# Building a minibinder against a TIGR02647 family protein, swap by swap

The target is a TIGR02647 family protein from a Parachlamydiaceae bacterium; the chain used here may be just one domain of it.

Target sequence: MGNKSHTKDEKLMVCLYETALEANDVHAQFSRYDIGGKIGLHPKGIDTICVLLLQANFIKKGDQDKILLTKNGEELVHRLLRE

The site mixes greasy and charged surface. Its helices contribute Asp9, Glu10, Leu52, Gln55, Ala56, Lys71, Asn72, Glu75, Leu76, Arg79 and Leu80, and its loops add Thr7, Asn57 and Phe58.

The binder is a 94-residue minibinder that meets this site with its helices 2 and 3.

Starting design: MSVKEELKKLLEDLEEYIEEGSINHKELWNRLIKLAKAVQESGDEKTMELVRDLLIEVYLLARRLRRGKGSEEEDKEEAKEIAKAIKKVLEELS

Computed backbone of the complex, before any changes:
């Protein structure tokens, strides 16, 4: 992960973005627990972070437990990766 | 609260920070969330487009304040730029 200086919520968004790129679809939905698990988060931590990111409109809900970046979230990730 | 009212509250907090020298990063985060909620509830994509960069810049400033690694000069200069952007958006919403 190229995000060791990032906070947990930033790591989640970056991981979501990178996973979508690997799937050749930056708008793909993924289980929040799969994404959070990749960066070592427990389910309660994942739930808490997702609430915050949803409230700030950087992610949105997909089907079931899935999430995807909003346009705002994509722009934020681009800024984070340029750091 | 409306998008304009949330923008005015955020502007007031930033101007106080610029003039008085301190701001609580948690309060800035709360302003971010309230603004994002107001814009989403408006259902107006044009309004979201107008504030998208503001949401991102406020997030980044709150992060810098939380981490404490930026200089006060740089943080206040960023706050001034955000305040200018807020004033421009308020003019467009009037």
């Amino acid at each position: 992960m190229g995000n060791k200086s990032h906070t947990k919520d930033e790591k989640l968004m970056v991981c979501l973005y990178e996973t979508a790129l690997e799937a050749n679809d930056v708008h793909a939905q993924f289980s929040r627990y799969d994404i959070g698990g990749k960066i070592g988060l427990h389910p309660k931590g994942i739930d808490t972070i997702c609430v915050l990111l949803l409230q700030a409109n950087f992610i949105k809900k997909g089907d079931q437990d899935k999430i995807l970046l909003t346009k705002n979230g994509e722009e934020l990730v681009h800024r984070l990766l340029r750091e | 609260m409306s998008v304009k009212e949330e923008l005015k509250k955020l502007l007031e907090d930033l101007e106080e920070y610029i003039e008085e020298g301190s701001i609580n990063h948690k309060e800035l985060w709360n302003r971010l969330i309230k603004l994002a909620k107001a814009v989403q509830e408006s259902g107006d994509e044009k309004t979201m487009e107008l504030v998208r960069d503001l949401l991102i810049e406020v997030y980044l400033l709150a992060r810098r304040l939380r981490r404490g690694k930026g200089s006060e000069e740089e943080d206040k200069e960023e706050a001034k730029e955000i305040a200018k952007a807020i004033k421009k958006v308020l003019e467009e919403l009037s």

In the starting model, the binder's Trp29, Ile33 and Ala36 on helix 2 cover the target's Leu52, Gln55 and Ala56. On helix 3, Arg52, Ile56, Glu57, Tyr59, Leu60, Arg63 and Arg67 face mostly the target's charged residues, Leu76 and Phe58.

Structures and binding outcomes alike are predictions computed from modelled complexes, not measurements. Each trial starts from the best design so far and is compared with it.

## Trial 1: glutamate in place of Arg52, aspartate in place of Arg63, lysine in place of Arg67

Together, these helix 3 swaps are predicted to impair binding severely, so the starting design stays. Before them, Arg52 hydrogen-bonds to the target's Asn72 and lies against Lys71 and Glu75, Arg63 forms salt bridges with Glu10 and Glu83, and Arg67 hydrogen-bonds to the backbone of Ser5. The new model has no dependable placement. A likely reason is charge: two positive side chains become negative beside an acidic part of the target.

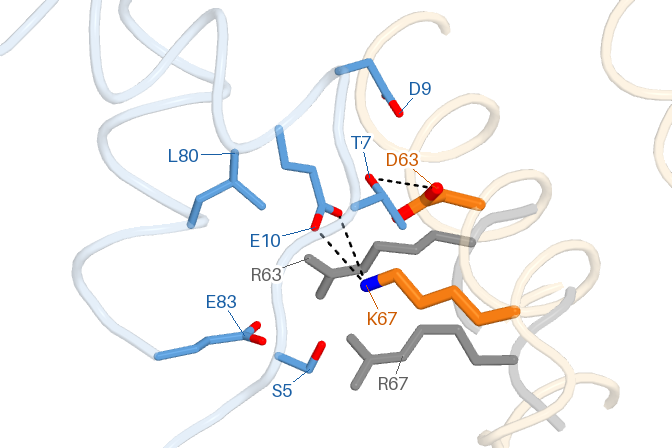
Close-up of lysine in place of Arg67 and aspartate in place of Arg63, old side chains gray, new ones orange and target residues blue, including Glu10, Ser5 and Glu83. Only one of the repeated predictions is pictured each time, with dashes for its possible hydrogen bonds; the text goes by what most predictions agree on, which may be fewer bonds.

## Trial 2: serine in place of Lys37, methionine in place of Arg52, glycine in place of Leu55

This trio is predicted to diminish binding, and the best design so far is unchanged. Met52 still lies against the target's Lys71 and Asn72 but loses the hydrogen bond to Asn72 and the contact with Glu75. Gly55 keeps only a light touch on Phe58, and Ser37 just grazes Gln55. The loss at position 52 may matter most, since methionine's nonpolar side chain cannot replace arginine's hydrogen bond, but the trial doesn't separate the three.

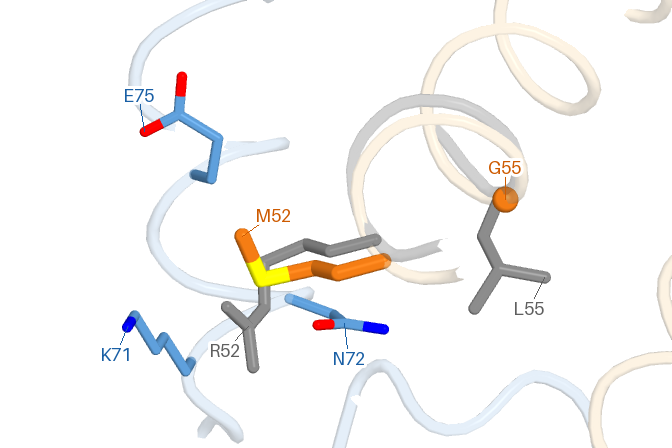
Close-up of methionine in place of Arg52 and glycine in place of Leu55, with the target's Lys71, Asn72 and Glu75.

## Trial 3: isoleucine in place of Trp29, glutamine in place of Lys37, histidine in place of Met48

Binding is predicted to hold about level, and the swaps are not kept. On helix 2, Trp29 covers the target's Leu52 and Ala56, whereas Ile29 only skims Leu52. Elsewhere, the binder's Leu32 picks up Ala56 and Leu60 picks up Arg79. Those gains may offset the smaller side chain at position 29. Positions 37 and 48 make only glancing contacts.

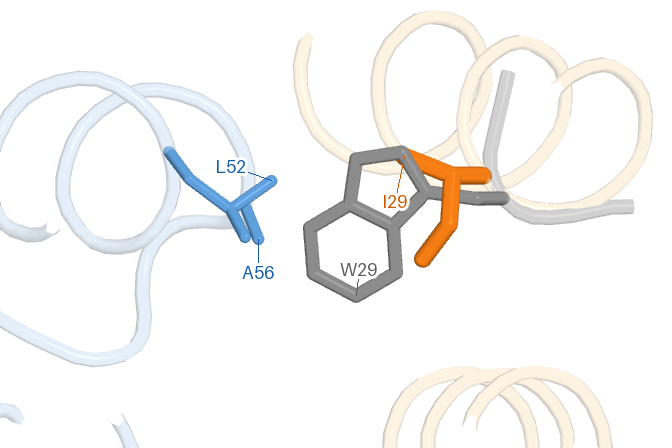
Close-up of isoleucine in place of Trp29, with the target's Leu52 and Ala56.

## Trial 4: alanine in place of Leu55, valine in place of Ile56, lysine in place of Arg63

This combination is predicted to improve binding, and all three swaps are carried forward. Lys63 now forms salt bridges with the target's Asp9 and Glu10 and hydrogen-bonds to Thr7, where Arg63 had paired with Glu10 and Glu83. Val56 keeps Glu75 and Leu76 and adds Arg79, while Ala55 touches as lightly as Leu55 did. Elsewhere, Gln40 gains a hydrogen bond to Asn57 and Glu45 a salt bridge with Lys71, though Arg67 loses its bond to Ser5. Lysine's positive charge plausibly suits the acidic pair, but no single swap can claim the credit.

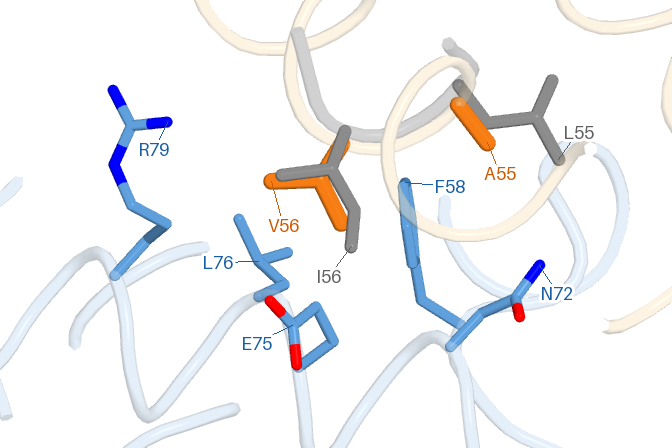
Close-up of valine in place of Ile56 and alanine in place of Leu55, with the target's Phe58, Glu75, Leu76 and Arg79.

## Trial 5: serine in place of Gln40, serine in place of Asp53, leucine in place of Tyr59

The set is predicted to leave binding roughly where it was, so the best design so far remains. Ser40 loses its contact with the target's Asn57. Ser53 hydrogen-bonds to Glu75, where Asp53 had set like charges close together. Leu59 gives up Tyr59's hydrogen bond to Asp9 but still covers Phe58 and Leu76, perhaps because leucine is greasy enough for that patch.

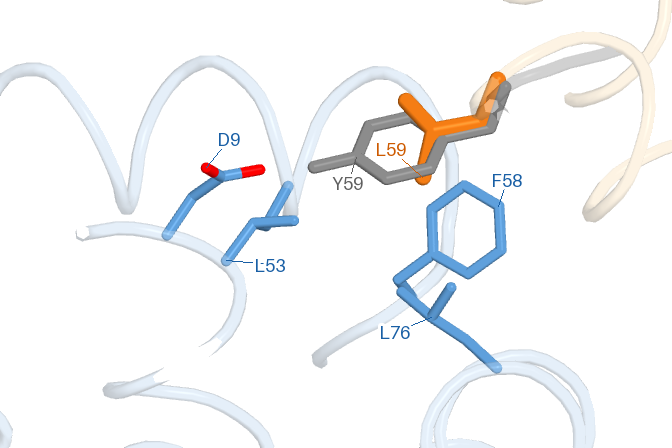
Close-up of leucine in place of Tyr59, with the target's Asp9, Leu53, Phe58 and Leu76.

## Trial 6: methionine in place of Arg52, asparagine in place of Leu60

The pair is predicted to impair binding severely and is dropped. In the best design so far, Arg52 holds the target's Lys71, Asn72 and Glu75, and Leu60 rests against Leu76 and Arg79. The variant's pose is too uncertain to show which contacts survive. Polar asparagine is probably a poor match for Leu76, and methionine again lacks arginine's charge, but their shares can't be told apart.

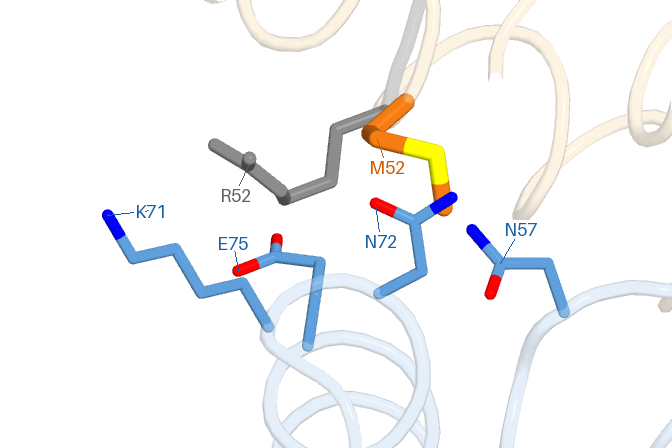
Close-up of methionine in place of Arg52, the variant laid onto the earlier design's pose, with the target's Lys71, Asn72 and Glu75.

## Trial 7: aspartate in place of Glu57, phenylalanine in place of Tyr59

These neighbouring helix 3 swaps are predicted to boost binding, and both are carried forward. Asp57 keeps the salt bridge with the target's Arg79. Phe59 loses the hydrogen bond to Asp9 and the contact with Leu53, yet stays against Phe58 and Leu76. An aromatic ring without a hydroxyl may suit that greasy patch better. The contact list shows losses rather than gains, so it doesn't fully explain the result.

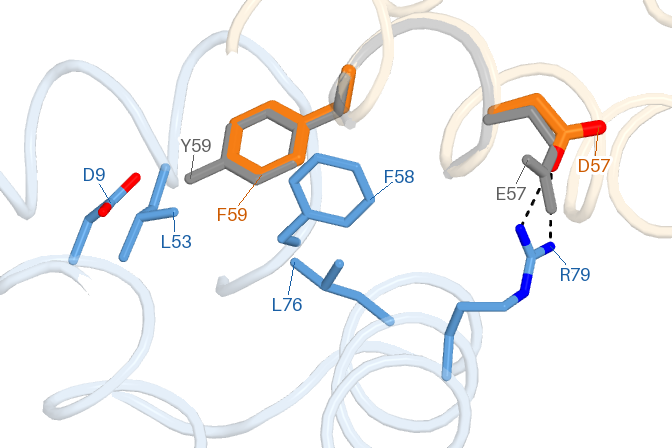
Close-up of phenylalanine in place of Tyr59 and aspartate in place of Glu57, with the target's Asp9, Phe58, Leu76 and Arg79.

## Trial 8: valine in place of Leu32, glutamine in place of Leu60

Binding is predicted to diminish, and the best design so far stands. Val32 merely brushes the target's Ala56, which Leu32 had covered, probably because valine is smaller. Gln60 still reaches Leu76, but with a polar side chain. The backbone of Asp53 gains a hydrogen bond to Arg79 and Phe59 gains Ala56, without rescuing the prediction.

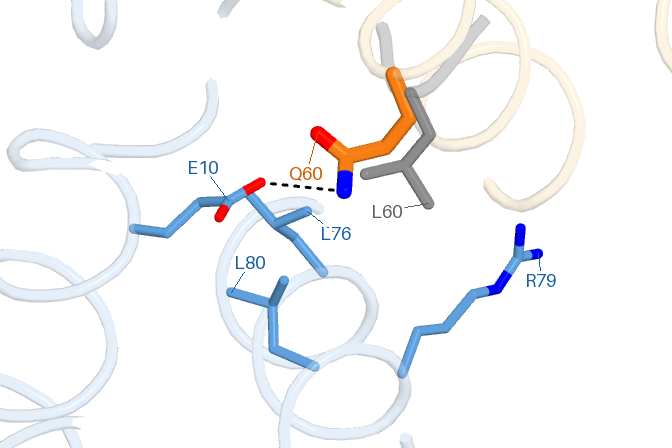
Close-up of glutamine in place of Leu60, with the target's Glu10, Leu76, Arg79 and Leu80.

## Trial 9: valine in place of Leu32, arginine in place of Ala36, threonine in place of Met48

This triple swap is predicted to impair binding by a wide margin, and none of it is kept. Leu32 and Ala36 both sit against the target's Ala56, while Met48 has no steady contact. No trustworthy pose emerges for the variant. The likeliest trouble is arginine, a large charged side chain where small Ala36 had fitted against another alanine.

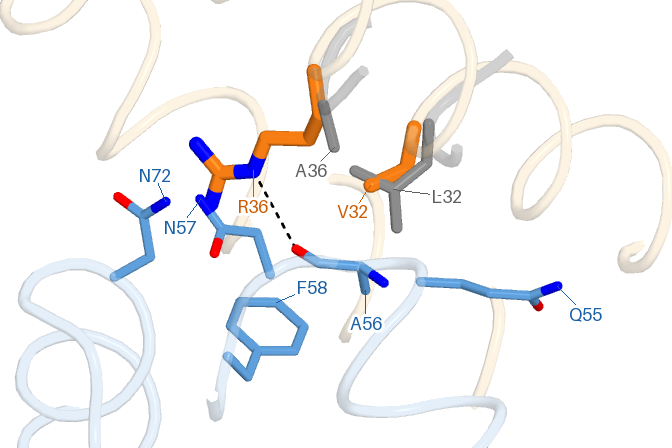
Close-up of arginine in place of Ala36 and valine in place of Leu32, with the target's Gln55, Ala56, Asn57 and Phe58.

## Trial 10: glycine in place of Ala36, isoleucine in place of Glu45, tyrosine in place of Val56

The prediction is a large loss of binding, leaving the best design so far in place. Ala36 had covered the target's Ala56, Glu45 had paired with Lys71, and Val56 had rested against Glu75, Leu76 and Arg79. The new contacts can't be read with confidence. Isoleucine certainly cannot form the salt bridge to Lys71, and tyrosine is much bulkier than valine; either could contribute.

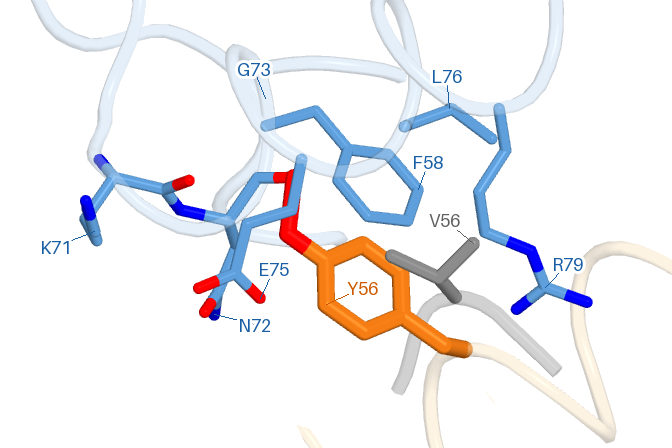
Close-up of tyrosine in place of Val56, with the target's Glu75, Leu76, Arg79 and Phe58.

## Trial 11: glutamine in place of Leu32, lysine in place of Arg67

Together the swaps are predicted to diminish binding, and they go no further. Gln32 still lies against the target's Ala56, but it is polar where leucine was greasy, a probable drawback. Lys67 only skims Ser5 and Thr7, whereas Arg67 had rested firmly on Thr7.

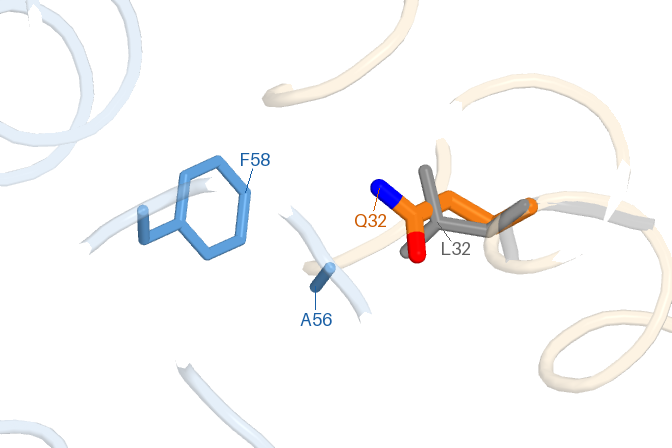
Close-up of glutamine in place of Leu32, with the target's Ala56 and Phe58.

## Trial 12: glutamate in place of Arg52, serine in place of Asp53

This pair is predicted to impair binding heavily, so the best design so far is retained. Glu52 touches the same target residues as Arg52, namely Lys71, Asn72 and Glu75, but loses the hydrogen bond to Asn72 and places its negative charge near Glu75. That repulsion is a plausible cause. Ser53 exchanges Asp53's salt bridge with Arg79 for a hydrogen bond, which may also cost something.

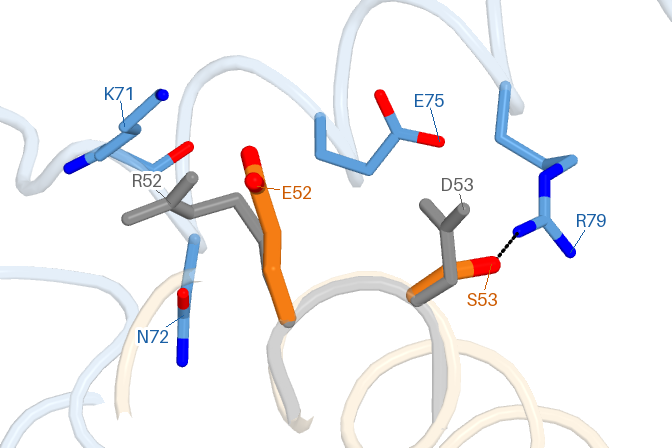
Close-up of glutamate in place of Arg52 and serine in place of Asp53, with the target's Lys71, Asn72, Glu75 and Arg79.

## Trial 13: tyrosine in place of Arg52, alanine in place of Lys63

The two swaps are predicted to diminish binding greatly, and neither is adopted. Tyr52 keeps the target's Lys71 and Asn72 but loses the hydrogen bond to Asn72 and the contact with Glu75. Ala63 drops both salt bridges, to Asp9 and Glu10. The binder's Arg66 picks up Asp9, a partial replacement at best. Losing positive charge at both positions probably hurts against this acidic surface.

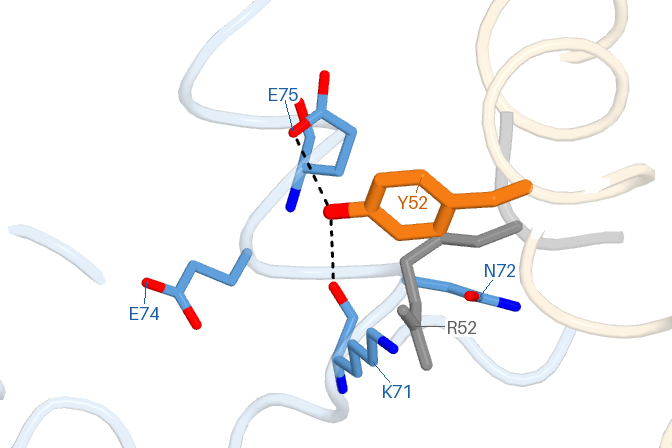
Close-up of tyrosine in place of Arg52, with the target's Lys71, Asn72, Glu74 and Glu75.

## Trial 14: asparagine in place of Ile33, phenylalanine in place of Met48

Binding is predicted to be strongly impaired, and the best design so far carries on. Ile33, on helix 2, had rested against the target's Gln55; Met48 had no steady partner. The variant can't be placed reliably, so the contacts don't settle the cause. Polar asparagine replacing a greasy side chain is one candidate, and the bulkier phenylalanine is another.

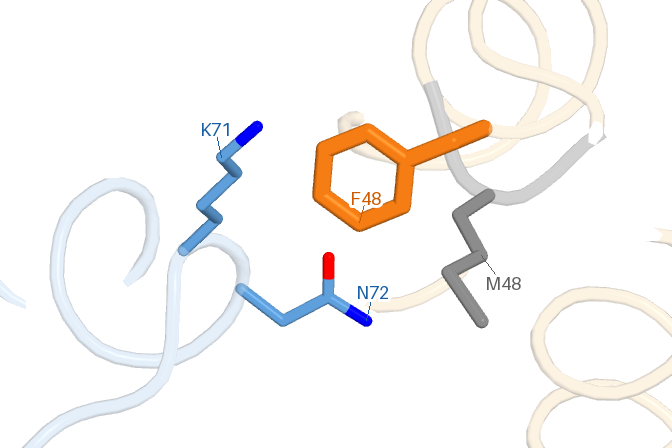
Close-up of phenylalanine in place of Met48, with the target's Lys71 and Asn72.

## Trial 15: tyrosine in place of Phe59, arginine in place of Lys63

Bringing back these two starting residues is predicted to diminish binding, and they are not kept. Tyr59 regains hydrogen bonds to the target's Asp9 and Glu10 while still covering Phe58 and Leu76. Arg63 returns to Glu10 and Glu83, giving up Asp9 and Thr7. More hydrogen bonds do not bring a better prediction here; perhaps the loss of lysine's contacts outweighs them.

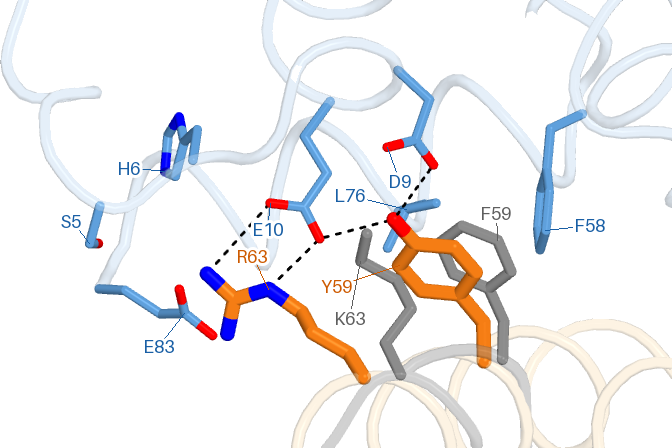
Close-up of tyrosine in place of Phe59 and arginine in place of Lys63, with the target's Asp9, Glu10, Phe58 and Glu83.

## Trial 16: arginine in place of Glu45, asparagine in place of Asp53, isoleucine in place of Phe59

The trio is predicted to impair binding severely and is set aside. Glu45 had paired with the target's Lys71, Asp53 with Arg79, and Phe59 had covered Phe58 and Leu76. The modelled pose is not dependable. Arginine at position 45 would put positive charge near Lys71, a likely problem, though the other swaps may share the blame.

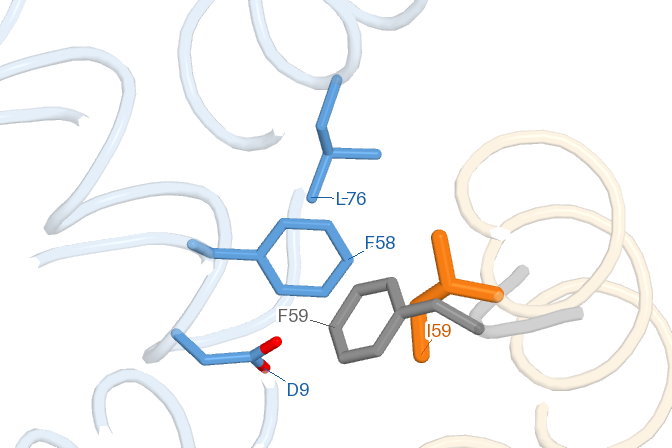
Close-up of isoleucine in place of Phe59, with the target's Asp9, Phe58 and Leu76.

## Trial 17: isoleucine in place of Val56, arginine in place of Lys63

This pair is predicted to diminish binding, so valine and lysine stay. Ile56 touches the same target residues as Val56: Glu75, Leu76 and Arg79. Arg63 keeps Thr7 and the salt bridge with Asp9 but loses the one with Glu10, while the binder's Arg52 lets go of Glu75. The lost salt bridge may contribute, though the trial can't isolate it.

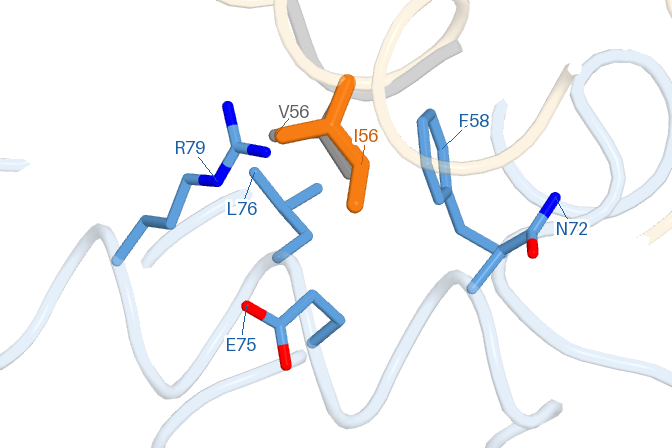
Close-up of isoleucine in place of Val56, with the target's Glu75, Leu76, Arg79 and Phe58.

## Trial 18: glutamate in place of Trp29, glutamine in place of Arg52, glutamate in place of Asp57

All told, the set is predicted to impair binding severely, and the best design so far is unchanged. Glu29 still lies against the target's Leu52, but a charged side chain is probably a poor partner there. Gln52 keeps only Asn72, without the hydrogen bond. Glu57 preserves the salt bridge with Arg79, while Lys63 loses Thr7 and its salt bridge with Glu10.

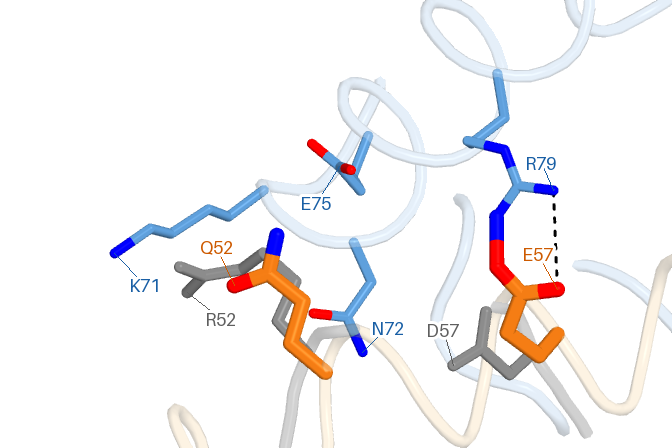
Close-up of glutamine in place of Arg52 and glutamate in place of Asp57, with the target's Lys71, Asn72, Glu75 and Arg79.

## The overall best design

The overall best is the design from trial 7. It carries Ala55, Val56, Asp57, Phe59 and Lys63, and is predicted to bind far better than the start.

Final design: MSVKEELKKLLEDLEEYIEEGSINHKELWNRLIKLAKAVQESGDEKTMELVRDLAVDVFLLAKRLRRGKGSEEEDKEEAKEIAKAIKKVLEELS

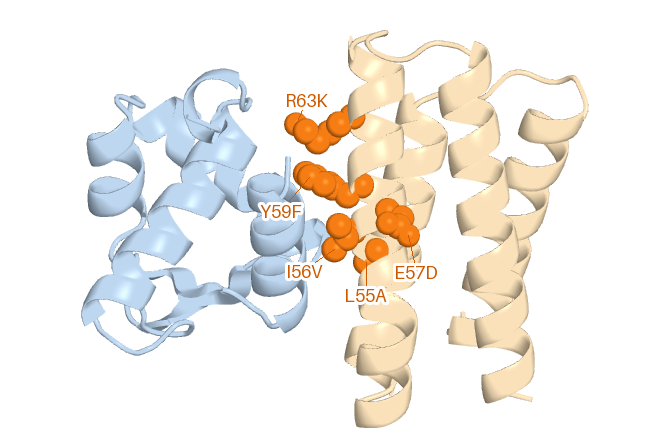
The whole final complex, target pale blue and binder pale orange, with the side chains that differ from the start as orange spheres.

## What this target wants from a binder

The predictions favor arginine at position 52, where it meets the target's Lys71, Asn72 and Glu75. Glutamate, methionine, tyrosine and glutamine all appear in losing sets, and wherever the pose is readable the hydrogen bond to Asn72 is gone. None was tried alone.

Position 63 favors a positive side chain for Asp9 and Glu10. Lysine looks better than arginine, though always alongside other swaps; aspartate and alanine appear only in heavy losses.

At position 59, facing Phe58 and Leu76, a greasy side chain seems right, with phenylalanine the best supported. Leucine sits in a neutral set, isoleucine in a poor one. Leucine at position 60 also looks worth keeping, since both polar replacements come with losses.

Position 56 favors valine, and position 55 tolerates alanine. Acids at 45 and 57 suit Lys71 and Arg79; aspartate and glutamate both make the salt bridge at 57. Position 53 is less clear, because serine appears in both a neutral set and a poor one.

On helix 2, the predictions favor keeping Leu32, Ile33 and Ala36 against Ala56 and Gln55. Trp29 can apparently become isoleucine at little cost, while glutamate there belongs to a badly losing set.

Above all, avoid negative charge near Glu10 and Glu75, positive charge near Lys71, and polar side chains against the greasy patches. Because nearly every lesson comes from combined swaps, single-swap tests would be the natural next check.